# A nanobody against an OmdA domain containing protein

The surface our nanobody covers on its target, an OmdA domain containing protein, is mostly loop: a stretch near the N-terminus and a second loop beside it, bordered by a helix and strands. It mixes acidic, small polar and hydrophobic side chains.

Target sequence: MASDALPTVEFTNARELRMWLEKHHTNSSGLWIRIFKKNAGIPSVTFEEVLDEGLCFGWSESMRRGYDKVSYLQRFTPRKSPGTQSARNLARAKALTDEGKMKPAGLSALGLK

Starting nanobody: QWQLVESGGGLVQAGGSLRLSCTASGFDFSLRMMGWYRQTAGNEREWVAFIDPDGKTYYADSVKGRFTISRDNAKNTVYLQMNSLKPEDTAVYYCATRGYVILDRPSWGQGTPVTVSS

This is the structural model for those sequences.
């Protein structure tokens, strides 16, 4: 129920999502991100980009909800507790660190600092 | 505070035309993708047409060839020319900007109703 009250947002690319997270990752309880499928013909952040930015800022994806024939909603919220992370997530976090993209909040959420 | 004010809606016969306008304030209009969603009662908003700062246009399949979006950055205004209207185009049309700041303020206007009668 609380997640249904979250605002629905669109980002046209990963940079817009990152800019939003830089301002809001500590003061927002979450978003439903409307993601347009590749063949929709309009610019959109991708699911893979949402995953990456989530790792960087300590946010996670969860429930996905249908929206229309060309888009869906992805629930995206702050990670509530640090904990055991999958080998995939830890490997991806290392890659993002090497690219200079990881933030202290992401490392903390993974239990690494 | 961001404001988006739509106008130009109304009642029109199938096959007719309407031109919607939306005037924006409170943000740098020339740097943002602007456009239109529409919504019928009980349904989620669907995208209709958008135009980016460089003038590239995007149309939903349902309106391609019938609708034309344009912008006038000097007037902070986006336009939607709607030709060959069908009853299925009946909806409330919302001016919108796309981008990361949708959450903090309405990134939608109040809407302008369009009714297309058969």

All structures and effects on binding here come from computation, and none is measured. Numbering runs sequentially along each chain rather than by an antibody scheme, and every swap is in the binder.

## Trial 1: R98S and L103T

Arg98 and Leu103 lie in CDR3, with no assignable partners because the starting design cannot be placed reliably. The predicted verdict on R98S with L103T is worse binding. The variant's placement is also uncertain, so contacts offer no explanation.

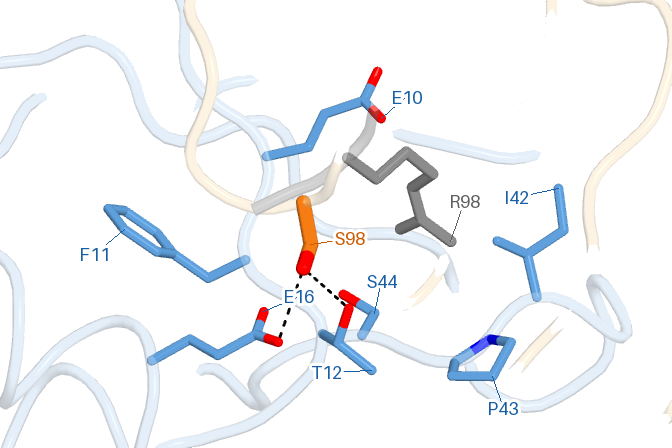
R98S, with the old side chain gray, the new one orange, and target residues including Glu10, Thr12 and Ile42 blue. The close-ups each come from a single predicted structure, whose polar contacts are dashed; the discussion ignores those that don't recur across predictions.

## Trial 2: R32Y and P106G

These swaps replace Arg32 in CDR1 and Pro106 in CDR3, neither with known contacts. The modelled interaction loses strength against the running best. There is still no trustworthy pose to say why.

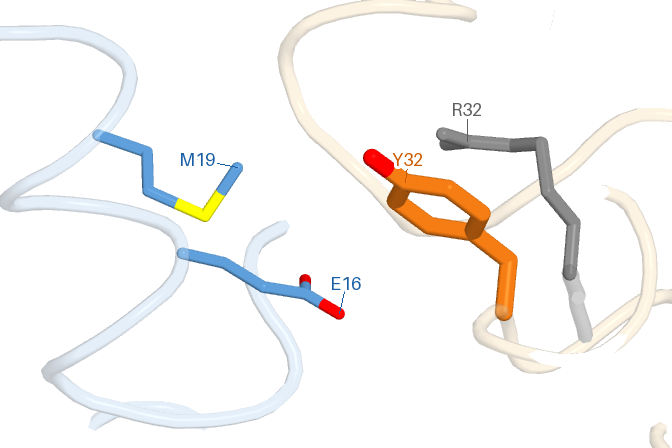
R32Y, with target Glu16 and Met19.

## Trial 3: L103K

Leu103, its partners still unknown, becomes a positively charged lysine. With L103K applied, predicted binding is enhanced, and this becomes the running best. A pose now emerges, but Lys103 makes no persistent contact in it, so the gain has no direct explanation.

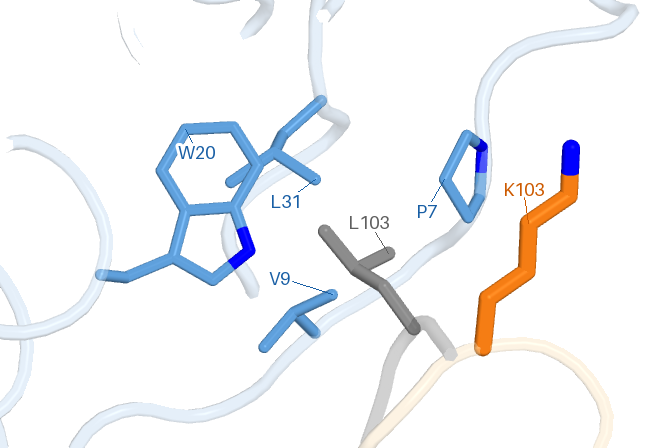
L103K, with target Pro7, Val9, Trp20 and Leu31.

## Trial 4: G99L and Y100I

In CDR3, Gly99 grazes target Glu10, Phe11, Thr12 and Glu16, while Tyr100 rests against target Phe11 and Trp20. With both made aliphatic, estimated affinity is far lower than that of the running best. The pose becomes unreliable, perhaps because leucine fits poorly or the aromatic packing is gone.

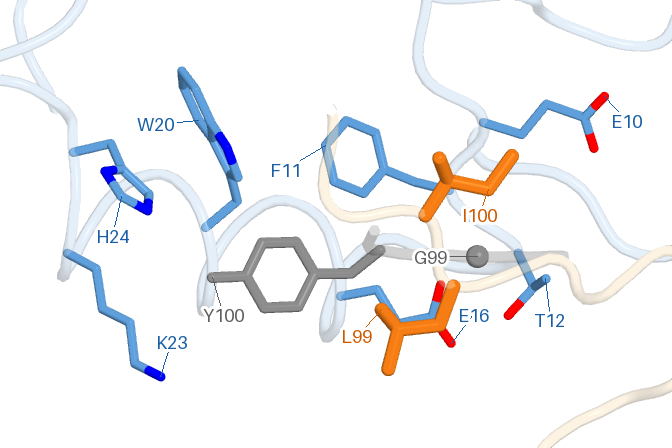
G99L and Y100I laid onto the earlier pose, with target Phe11, Glu16 and Trp20.

## Trial 5: F29V and G99R

Phe29 in CDR1 has no lasting target contact, and Gly99 skims the surface around target Phe11. Per the model, F29V with G99R probably lowers affinity sharply. No clear pose remains. Arginine may be too bulky despite the nearby glutamates, though losing Phe29 could also unsettle CDR1.

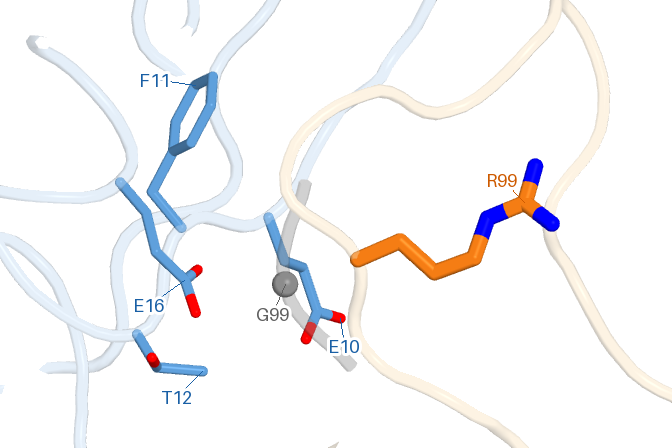
G99R laid onto the earlier pose, with target Glu10, Phe11, Thr12 and Glu16.

## Trial 6: G99D and Y100R

Opposite charges replace the lightly touching Gly99 and Tyr100, the partner of target Phe11 and Trp20. Owing to these swaps, the modelled complex weakens greatly. Its geometry is uncertain, but an aspartate near target Glu10 and Glu16 would plausibly be repelled.

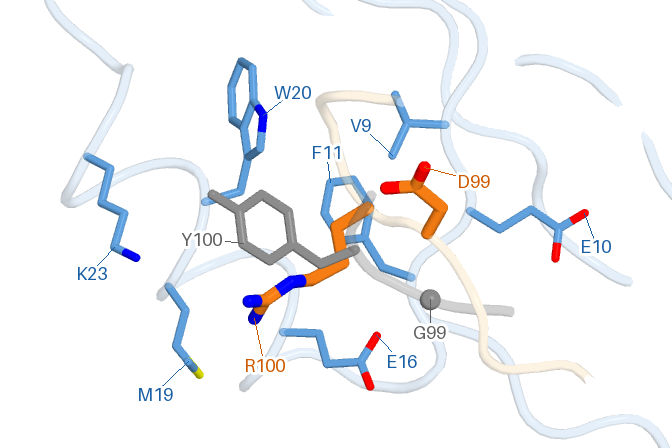
G99D and Y100R, with target Glu10, Phe11, Glu16 and Trp20.

## Trial 7: G99P and Y100K

Gly99, brushing target Phe11 and its neighbours, becomes proline, and lysine replaces the Tyr100 ring that meets target Phe11 and Trp20. The computed verdict is greatly improved binding, and both swaps are carried forward.

Pro99 sits against target Phe11 and Glu16, and the Lys100 backbone hydrogen-bonds to that of target Glu10. Binder Ile102 adds a main-chain hydrogen bond with target Thr8, while binder Met33 and Tyr37 gain packing against target Thr12 and Glu10, respectively. Proline restricts the backbone and may hold CDR3 in a shape that pairs with the target's loop, although the two swaps' contributions cannot be separated.

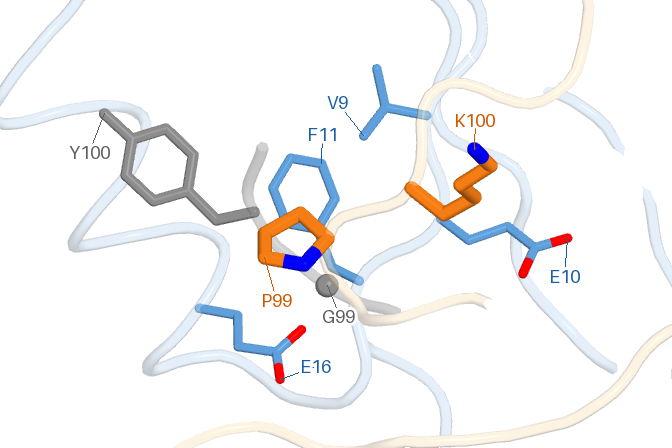
G99P and Y100K, the old binder laid onto the new pose, with target Val9, Glu10, Phe11 and Glu16.

## Trial 8: R98H and P99F

Binder Arg98 now forms a salt bridge with target Glu10, hydrogen-bonds to Thr12 and the Pro43 backbone, and lies against Thr12 and Ile42. Binder Pro99 meets target Phe11 and Glu16. With histidine and phenylalanine in their places, the predicted interaction loses much of its strength. The variant has no dependable pose. Histidine lacks arginine's reach and reliable charge, and phenylalanine lacks proline's constraint; either could matter.

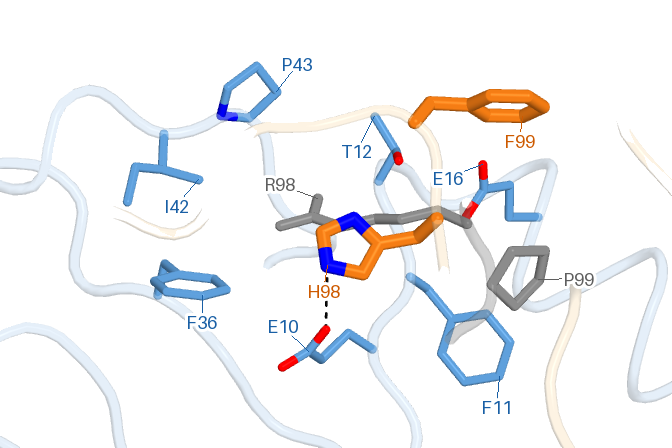
R98H and P99F, with target Glu10, Phe11, Thr12 and Ile42.

## Trial 9: F50V and V101Q

Phe50 in CDR2 leans on target Ile42, and Val101 in CDR3 only brushes target Pro7, Thr8 and Val9. With F50V and V101Q applied, binding is expected to be much reduced. The binder can no longer be placed with confidence, possibly because packing shrinks at one site while a longer, polar side chain disturbs the other.

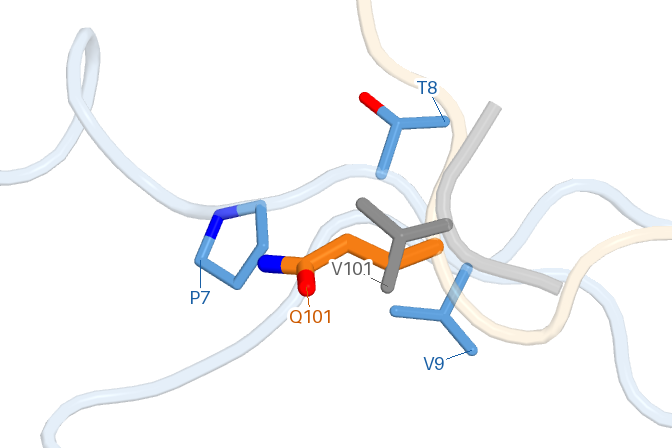
V101Q, with target Pro7, Thr8 and Val9.

## Trial 10: K103L and P106A

In the current pose, binder Lys103 lies against target Thr8 and Tyr67, while Pro106 has no consistent partner. With leucine restored and alanine at 106, affinity is estimated to be higher, making this the running best.

Leu103 keeps the same partners, though binder Glu44 loses its hydrogen bond to target Tyr67. Leucine may suit that aromatic ring in this pose, but lysine was favored in trial 3, and the gain could equally come from Ala106 relaxing the loop.

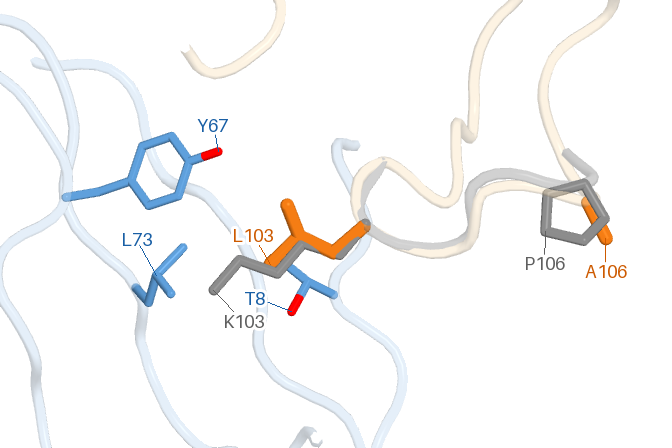
K103L and P106A, with target Thr8, Tyr67 and Leu73.

## Trial 11: R98S and L103R

Binder Arg98 ties together target Glu10, Thr12, Ile42 and Pro43, and Leu103 covers target Thr8 and Tyr67. According to the model, R98S with L103R lowers affinity steeply.

Ser98 just reaches target Thr12 and Glu16, and Arg103 only grazes leucine's former partners. Binder Trp47 also leaves target Gly41. New contacts, including a salt bridge from binder Lys100 to target Glu10, apparently cannot make up for the losses.

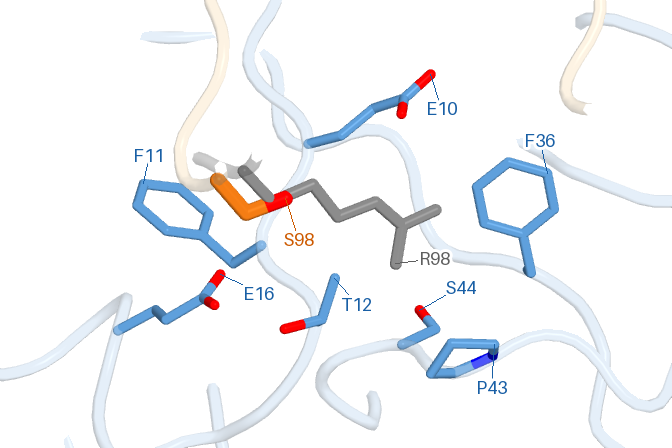
R98S, with target Glu10, Thr12, Glu16 and Pro43.

## Trial 12: P99Q

Glutamine replaces Pro99, which nestles against target Phe11 and Glu16. Through this swap alone, the predicted complex weakens severely. No convincing pose survives, supporting the idea that proline's compact, constrained ring organizes CDR3.

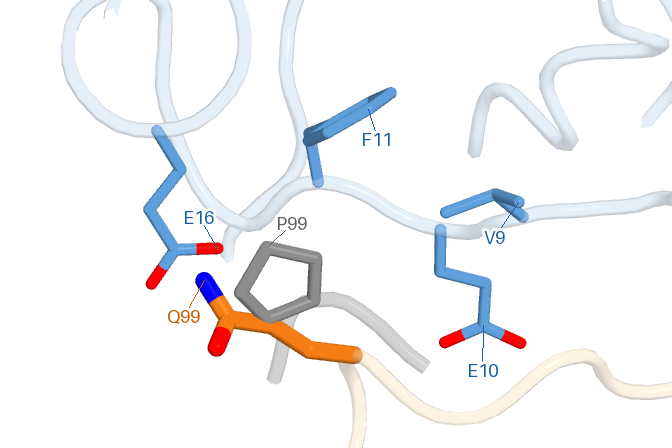
P99Q, with target Val9, Glu10, Phe11 and Glu16.

## Trial 13: V101P

Binder Val101 makes only glancing contact with target Pro7, Thr8 and Val9. The predicted verdict on V101P is far worse binding. The pose is undefined, but position 101 lies between the two residues that pair with the target backbone, and proline may distort that stretch.

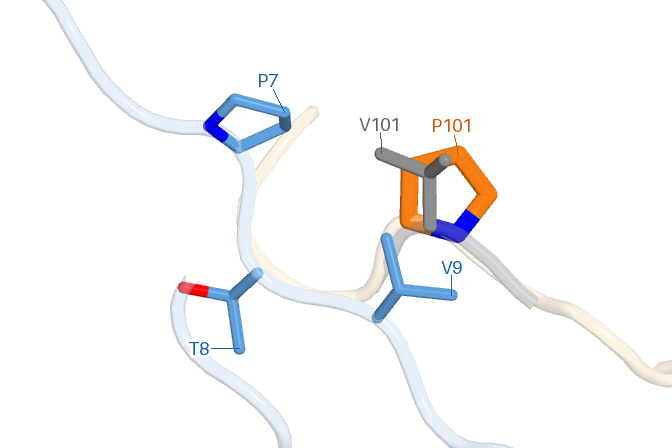
V101P, with target Pro7, Thr8 and Val9.

## Trial 14: F50V

Binder Phe50, resting on target Ile42, now becomes valine without a second swap. The computed interaction loses strength against the running best.

Val50 still meets target Ile42, and binder Glu44, Arg98 and Ile102 even gain contacts, so the likely cost is the smaller hydrophobic surface. The drop is milder than in trial 9, suggesting that V101Q contributed there, although the backgrounds differ.

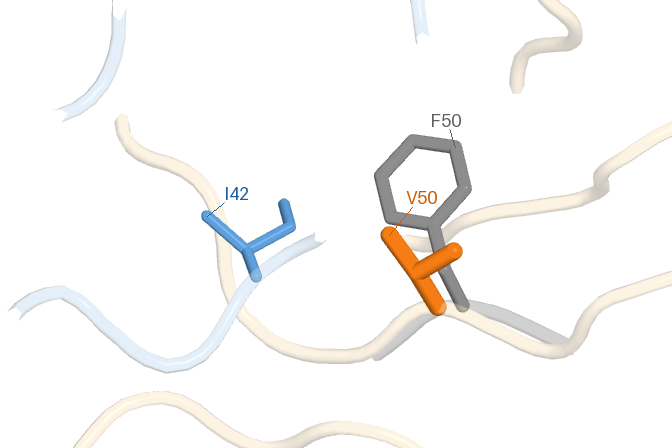
F50V, with target Ile42.

## Trial 15: F50W and P99H

Larger rings replace Phe50, beside target Ile42, and Pro99, beside target Phe11 and Glu16. With both applied, modelled binding is heavily reduced. No reliable pose results. Losing proline could be enough, so this says little about tryptophan at 50.

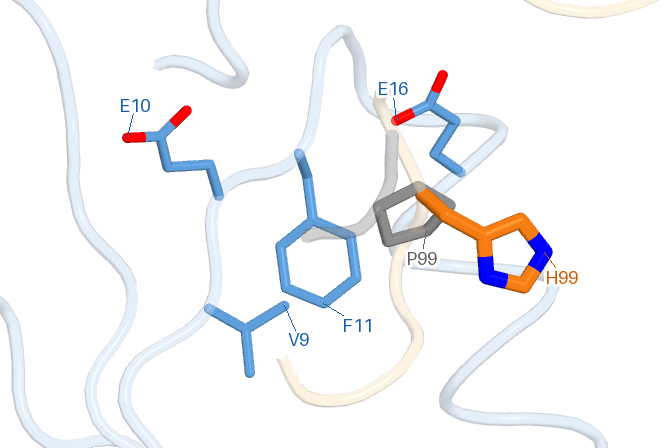
P99H laid onto the earlier pose, with target Val9, Glu10, Phe11 and Glu16.

## Trial 16: P99G and K100F

Pro99, against target Phe11 and Glu16, reverts to glycine, and Lys100, backbone-bonded to target Glu10, becomes phenylalanine. Estimated affinity falls far below that of the running best.

Both new residues merely skim the target, and that hydrogen bond disappears. Binder Tyr37, Trp47 and Ile102 lose packing with target Glu10, Gly41 and Thr8, respectively, as though a more flexible CDR3 loosens the wider interface.

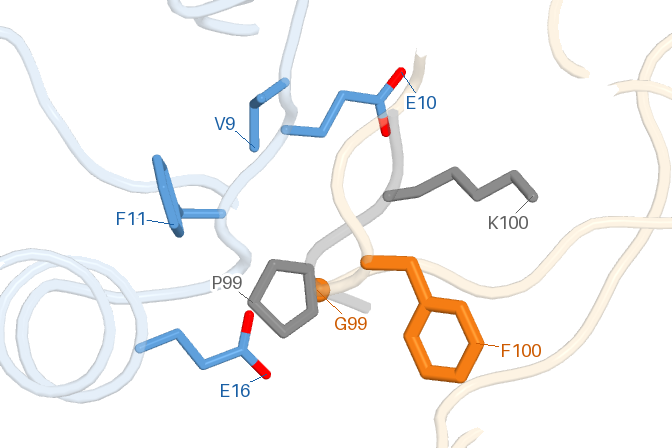
P99G and K100F, with target Val9, Glu10, Phe11 and Glu16.

## What this target wants from a binder

The overall best is the trial 10 design, carrying G99P, Y100K and P106A. It has a confidently modelled interface and is predicted to bind far better than the start.

Final sequence: QWQLVESGGGLVQAGGSLRLSCTASGFDFSLRMMGWYRQTAGNEREWVAFIDPDGKTYYADSVKGRFTISRDNAKNTVYLQMNSLKPEDTAVYYCATRPKVILDRASWGQGTPVTVSS

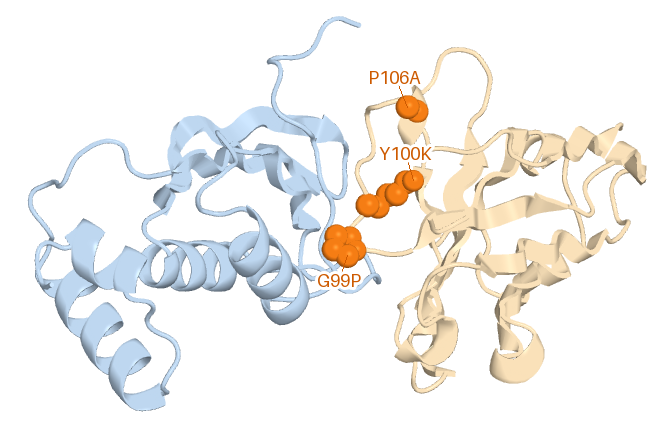
The final complex, target pale blue and binder pale orange, with side chains that differ from the start as orange spheres.

The predictions favor a CDR3 whose backbone pairs with target Glu10 and Thr8 through binder Lys100 and Ile102. They favor proline at 99 against target Phe11 and Glu16 and, on evidence from paired swaps, a long, positive arginine at 98 reaching target Glu10 and Pro43. At 103, either leucine or lysine can lie against target Thr8 and Tyr67.

Aromatic side chains cover the second loop: binder Phe50 meets target Ile42, Trp47 meets target Phe36, Gly41 and Ile42, and Tyr58 meets target Pro43. Binder Tyr37 hydrogen-bonds to target Glu10, and Met33 spans target Thr12 and Pro43.

The predictions argue against replacing Pro99, putting proline at 101, shrinking Phe50 to valine and, less certainly, shortening Arg98.